Side-Chain Changes in a Minibinder for a Wheat GRF-Type Domain Protein

The starting design is a 79-residue minibinder whose two helices lie along a helix of its target, a GRF-type domain-containing protein from Triticum (possibly one domain of it).

Target: MASASSSSSHRSPRSMAFSGQSPVPYREPPMAYSPEKVCHCKVKAPRWISWSIANPGRRYYNCSQSLGYDCGYFKWHDDPLDKFVSTLLGDLRDVVNRLKTEVRKLKTEKS

Starting binder: SKLKLSLEQIIELIQMLTEDLYDLANDDSGDSDGQSWNDDDDDDSDDDDDNDSLLKKIIKKFNKIAKKFLKKLEAKMKS

Folding the sequences together gives this model.
Amino acid sequence: MASASSSSSHRSPRSMAFSGQSPVPYREPPMAYSPEKVCHCKVKAPRWISWSIANPGRRYYNCSQSLGYDCGYFKWHDDPLDKFVSTLLGDLRDVVNRLKTEVRKLKTEKS
Amino acid sequence: SKLKLSLEQIIELIQMLTEDLYDLANDDSGDSDGQSWNDDDDDDSDDDDDNDSLLKKIIKKFNKIAKKFLKKLEAKMKS
């Protein structure tokens, strides 16, 4: 039984970076990298940038779900980032999220 | 040794976060993102009660914070 594929909720889904947003591209489309990594579905796996609490800024590959399901493929591209860098990026992500909330509130009040 | 990411890569990530916020703030004019938001002094005496002005103040605040964090990063790398 492929329990890793049936319980993919224990790692951050790509569609929910930290507010249900798509992962931020790392100045390239997720499929532009080379050489390719192939998921268990035999399809090129996209490479994303994590903005999770534990791994901000760390790139990873996962299943594109091109067959309509998650095959459970996951692999880090980057080794764990230095603690200083990880803390810095996490703090900046938190500031951005807070400011994005303020912006959305202002735009809603504008209408 | 060295950090896992180069200074240039970290700056790129910070710029992407800044652009994401800027795109949210300026939906109808987000195609001119080639202009980097230069640091401005922390004078926020802009009393133009336009929502665009308020949104740009928020972005300037983030740029100031990000620049401070970049200085910390540069100082650490020069150790």

The binder's first helix also reaches the target's strands and loops, and its N-terminal loop lies beside target Pro80. Nothing was tested at the bench: all structures and binding effects are computed. Each round changes the running best, initially this design.

1. How does F69N/K76Y fare? The calculation favors it, and it becomes the running best. Asn69 keeps the phenylalanine's contacts with target Leu88 and Leu92 but leaves Asp91. Tyr76 packs against target Phe84, as lysine did, and adds packing and a hydrogen bond with Asp82. A ring bearing a hydroxyl suits that mixed surface, though neither change is tested alone.

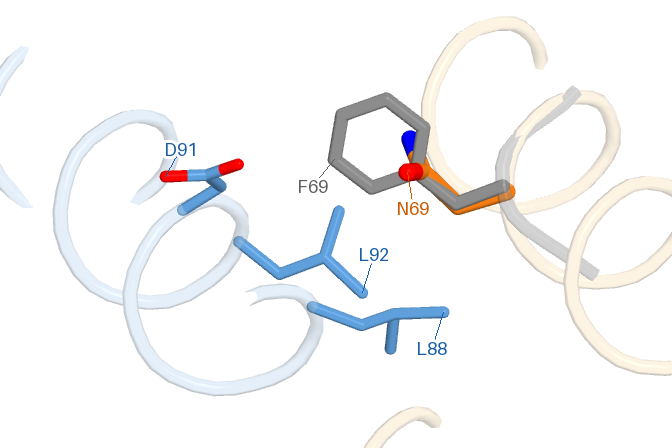
F69N beside target Leu88, Asp91 and Leu92, with the old side chain gray, the new one orange and target residues blue. Throughout, dashed lines are the polar contacts of just the one model drawn; the text counts only contacts that most of the models share.

2. What does K4L/I65V do? Predicted affinity is far lower, and no reliable placement emerges. Lys4 had hydrogen-bonded to the backbone of target Pro80, while Ile65 only grazed target Leu92 and Val95. Leucine's side chain cannot hydrogen-bond, which may matter, but the cause is unresolved.

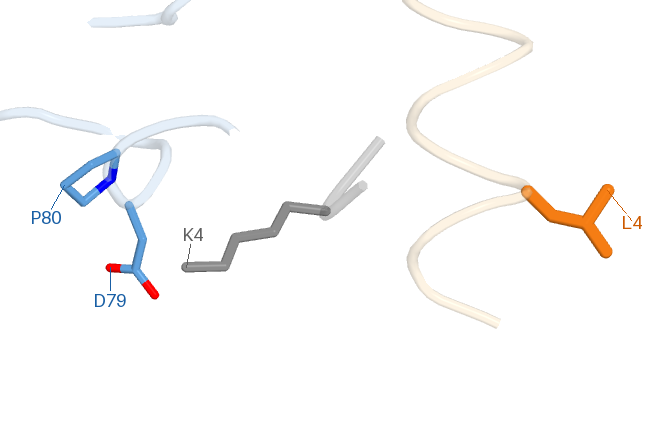
K4L, laid onto the earlier pose, near target Asp79 and Pro80.

3. Where does E12V/I14Y/L17I rank? Far lower, without a dependable pose. Glu12 had rested on target Tyr26 and Arg27, Ile14 on Leu92, and Leu17 on Trp51, Leu92 and Arg93. A bulky tyrosine or a differently branched isoleucine could fit this largely hydrophobic patch poorly.

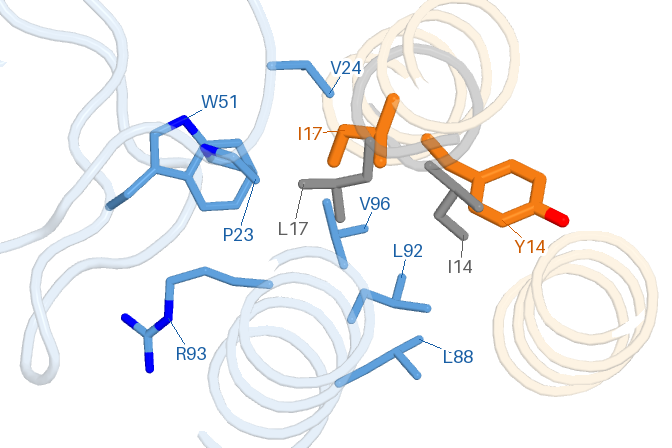
L17I and I14Y near target Trp51, Leu88, Leu92, Arg93 and Val96.

4. What follows from D48E/D52H/K72D? The calculation strongly disfavors it and cannot place the binder with confidence. Asp48 had a salt bridge to target Lys110, Asp52 had no lasting contact, and Lys72 brushed target Phe84. Glutamate keeps the charge at 48, and these sparse contacts do not explain the drop.

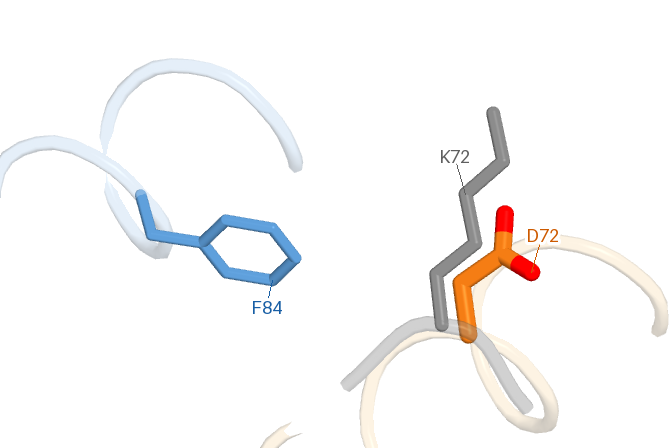
K72D, laid onto the earlier pose, near target Phe84.

5. How does K4S/A25V/K72R compare? It ranks higher and is carried forward. Ser4 packs on target Leu81 in place of lysine's bond to Pro80. Val25 keeps alanine's backbone hydrogen bond to target Lys107 and also reaches Val103, plausibly extending the hydrophobic interface. Arg72, like lysine, only skims target Phe84.

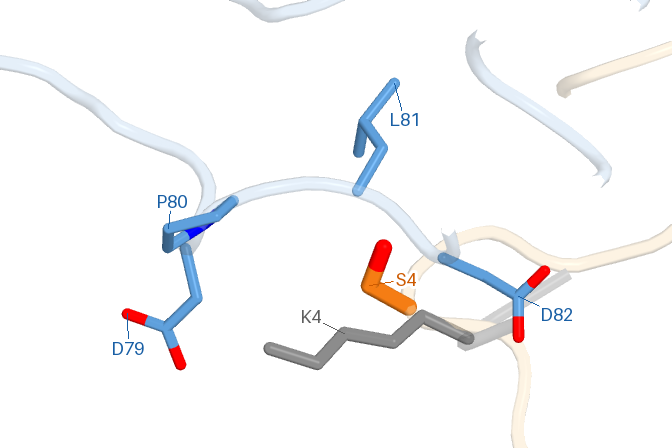
K4S beside target Asp79, Pro80, Leu81 and Asp82.

6. What is the effect of L5M/D23N/L24E? It is predicted to be advantageous and becomes the running best. Met5 adds target Asp78 to leucine's contact with Leu81, while position 23 stays unengaged. Glu24 preserves packing on target Lys100, Val103 and Arg104 and the backbone bond to Lys107, and gains a salt bridge to Arg104. Binder Gln9 also gains a hydrogen bond to target Arg59, so the credit cannot be assigned.

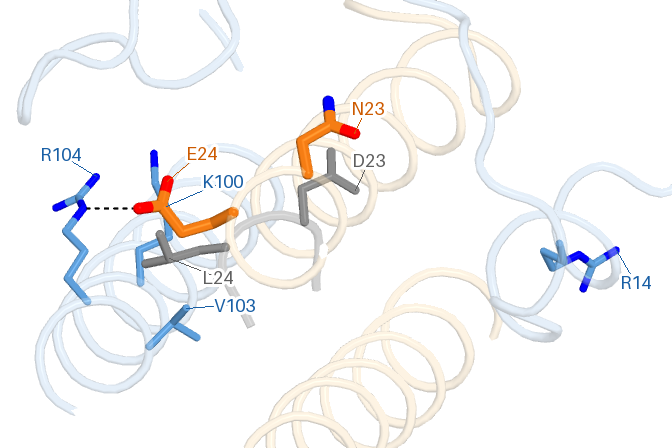
L24E and D23N near target Lys100, Val103 and Arg104.

7. How does I14N/L55R fare? It ranks much lower, and the binder shifts. Asn14 still meets target Leu92, but puts a polar amide against a hydrocarbon. Leu55 had packed on target Val103 and Leu106, whereas arginine only grazes Leu106 and Lys107. Both changes probably weaken hydrophobic packing.

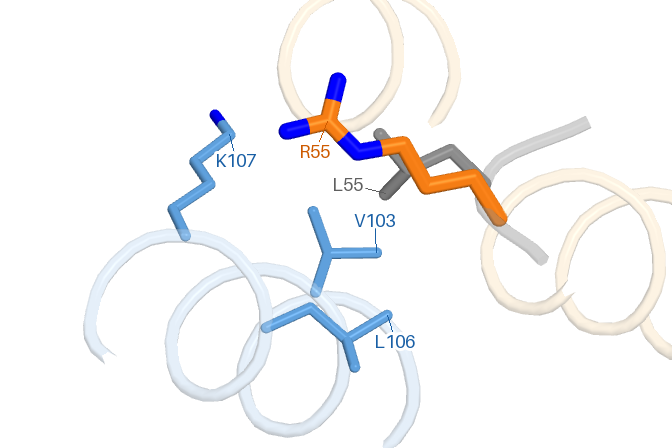
L55R near target Val103, Leu106 and Lys107.

8. What does S1Q/L13A/A66V bring? It is predicted to be very damaging. Leu13 had spanned target Ile49, Trp51, Gly57 and Leu89; alanine reaches only Trp51 and Leu89, likely leaving a cavity. Gln1 gains a faint contact with target Asp82, and Val66 loses alanine's faint one with Leu92.

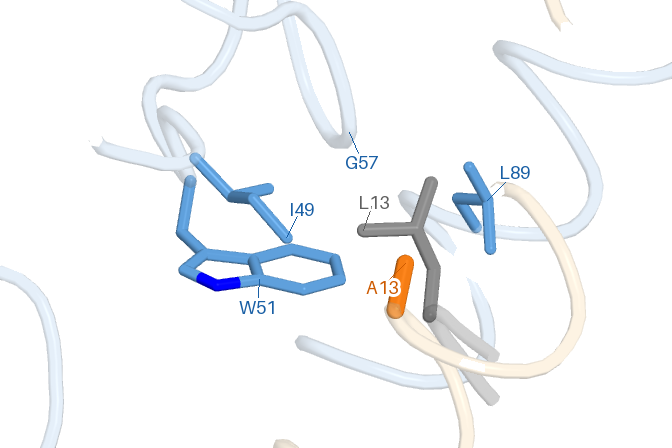
L13A among target Ile49, Trp51, Gly57 and Leu89.

9. Where does D20M/L21E/N63G rank? Lower, with an altered pose. Met20 loses aspartate's packing and salt bridge with target Lys100. Glu21 gives up leucine's packing on target Leu99 and Lys100 and just brushes Lys107. Either loss could contribute, as could helix-weakening glycine at 63, which has no lasting target contact.

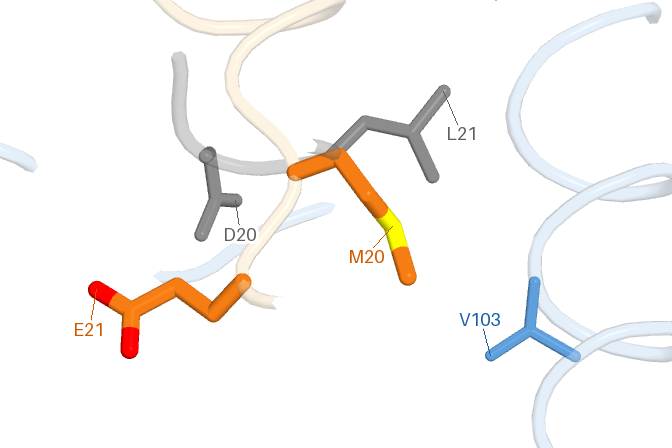
L21E and D20M near target Val103, with the old binder laid onto the new pose.

10. How does E8D/L54M/E74D compare? Predicted affinity is about the same, so the running best stays. Although the pose moves, Met54 packs on target Leu106 as leucine did. Positions 8 and 74 remain away from steady contact and keep their charge, which may explain the tolerance.

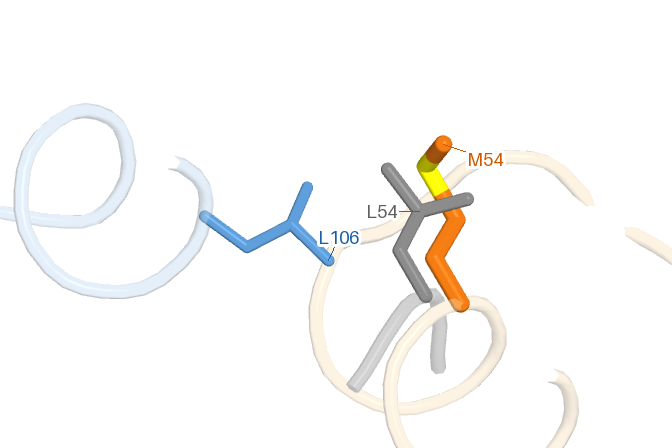
L54M beside target Leu106.

11. What happens with I11T/I14G/E24N? The calculation heavily disfavors it, leaving its placement uncertain. Ile11 had no stable target contact. Glycine removes the side chain that met target Leu92 and may loosen the helix, while the shorter, neutral Asn24 cannot form a salt bridge with target Arg104. Their shares cannot be separated.

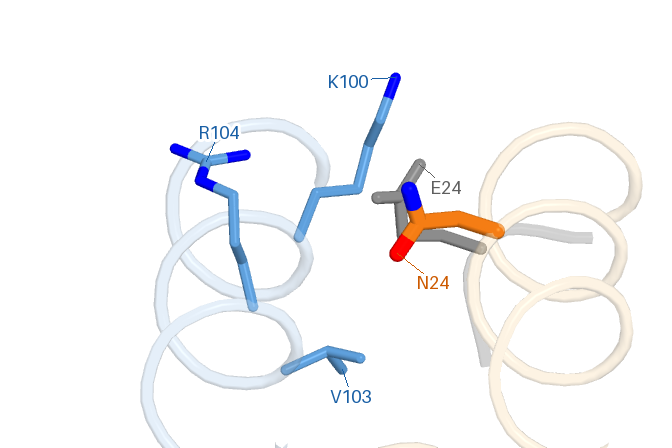
E24N near target Lys100, Val103 and Arg104.

12. What comes of E24K/E74T? It is predicted to be tolerated, ranking about level, and is not adopted. Lys24 loses the salt bridge but retains packing on target Lys100, Val103 and Arg104 and the backbone bond to Lys107. Position 74 remains unengaged. With leucine, glutamate and lysine all packing at 24, a long side chain appears to matter more than its charge.

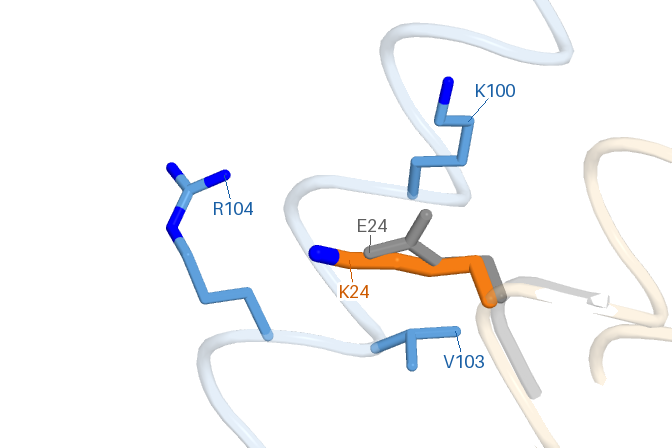
E24K beside target Lys100, Val103 and Arg104.

13. How does S1Q/Q15R/L17V fare? Predicted affinity is lower. Positions 1 and 15 have no lasting target contact before or after. Val17 keeps target Trp51 and Val96 but loses leucine's hold on Leu92 and Arg93, suggesting that it is too short for this site.

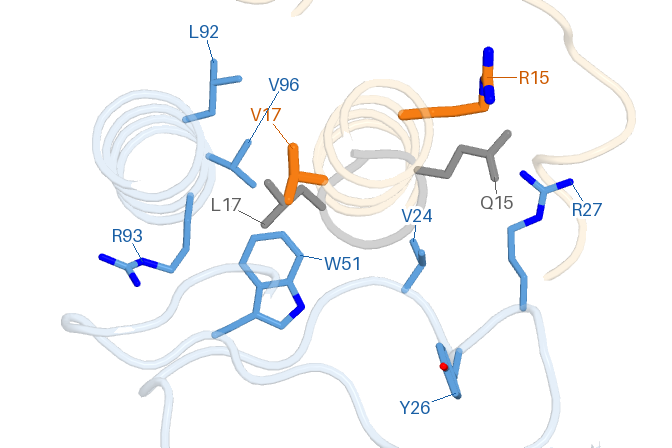
L17V and Q15R near target Tyr26, Arg27, Trp51, Leu92, Arg93 and Val96.

14. What does I10K/E12P/N63Q do? It ranks far lower, and the binder moves. Lys10 trades isoleucine's packing on target Val85 for a hydrogen bond to the backbone of Gly57. Pro12 loses glutamate's light touch on target Tyr26 and may distort the first helix. Position 63 still has no steady partner.

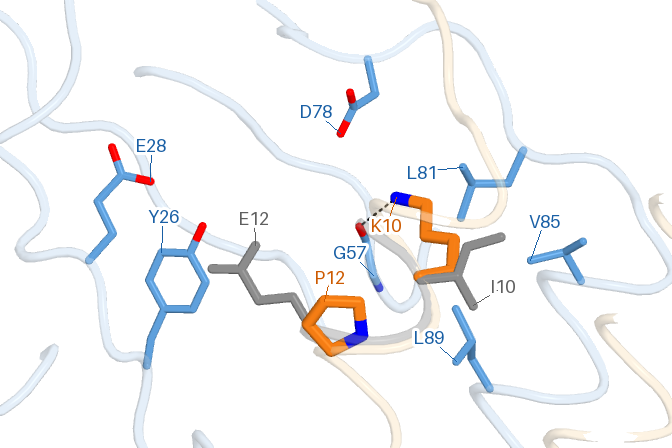
I10K and E12P near target Tyr26, Gly57, Leu81, Val85 and Leu89.

15. Where does L54Q/F62Y rank? About level, leaving the running best in place. Gln54 still packs on target Leu106, so this spot seems to accept a polar tip. Tyr62 keeps phenylalanine's contacts with target Val96 and Leu99 but loses Leu92 and Val95; the retained ring may be enough.

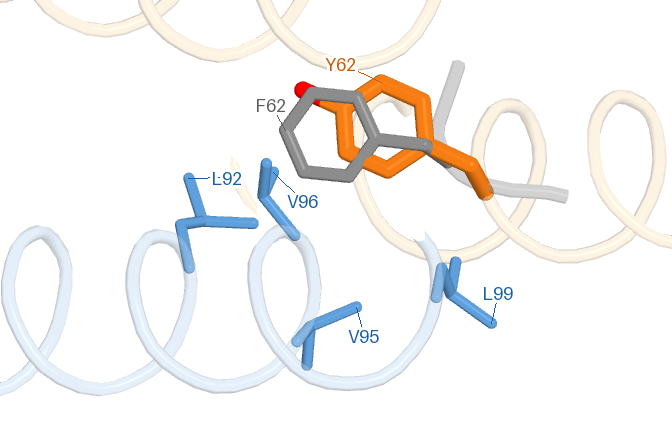
F62Y near target Leu92, Val95, Val96 and Leu99.

16. How does S4K/E19Y/L70Y compare? It is disfavored by the calculation. In the running best, Ser4 packs on target Asp79 and hydrogen-bonds to the backbone of Pro80. Lysine exchanges these for a salt bridge to Asp79, and binder Met5 loses target Asp78. Tyr19 meets target Pro25 as glutamate did, and position 70 stays unengaged. Poorer seating of the N-terminal loop is one possible cause.

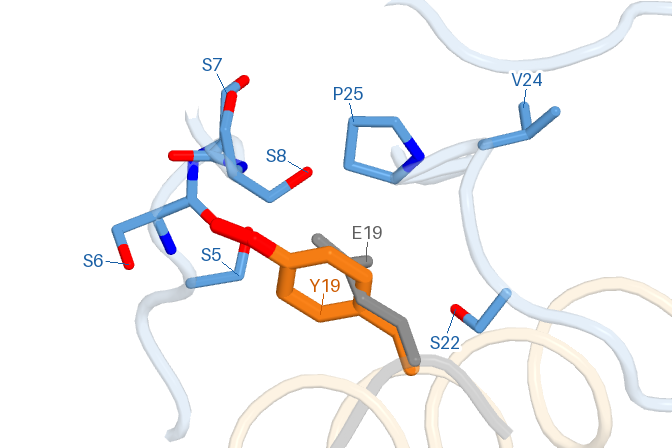
E19Y near target Ser22, Val24 and Pro25.

The best design overall comes from round 6 and carries K4S/L5M/D23N/L24E/A25V/F69N/K72R/K76Y. It ranks far above the start, with a confidently predicted interface.

Final binder: SKLSMSLEQIIELIQMLTEDLYNEVNDDSGDSDGQSWNDDDDDDSDDDDDNDSLLKKIIKKFNKIAKKNLKRLEAYMKS

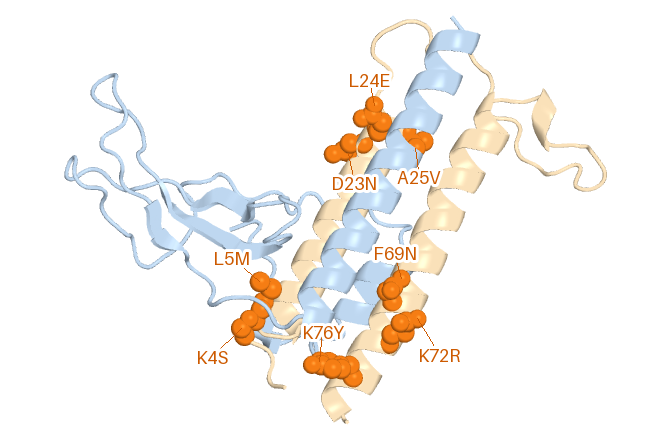
The final complex, with the target pale blue, the binder pale orange and side chains that differ from the start as orange spheres.

The predictions favor a hydrophobic center, though grouped changes make each assignment an inference. Binder Leu13 and Leu17 fill the region around target Trp51. Binder Ile10, Ile14, Leu21, Leu55, Ile58 and an aromatic ring at 62 cover the target helix from Val85 to Leu106.

Around that center, the favored binder has Ser4 and Met5 at the target's Asp78 to Leu81 loop, Gln9 at Arg59, Asp20 at Lys100, Val25 at Val103, and Tyr76 at Asp82 and Phe84. Position 24 suits a long side chain of either charge, and position 54 accepts leucine, methionine or glutamine. The calculation argues against shrinking binder residues 13 or 17, replacing Ile14, putting charges at 10, 21 or 55, and introducing glycine or proline into the helices.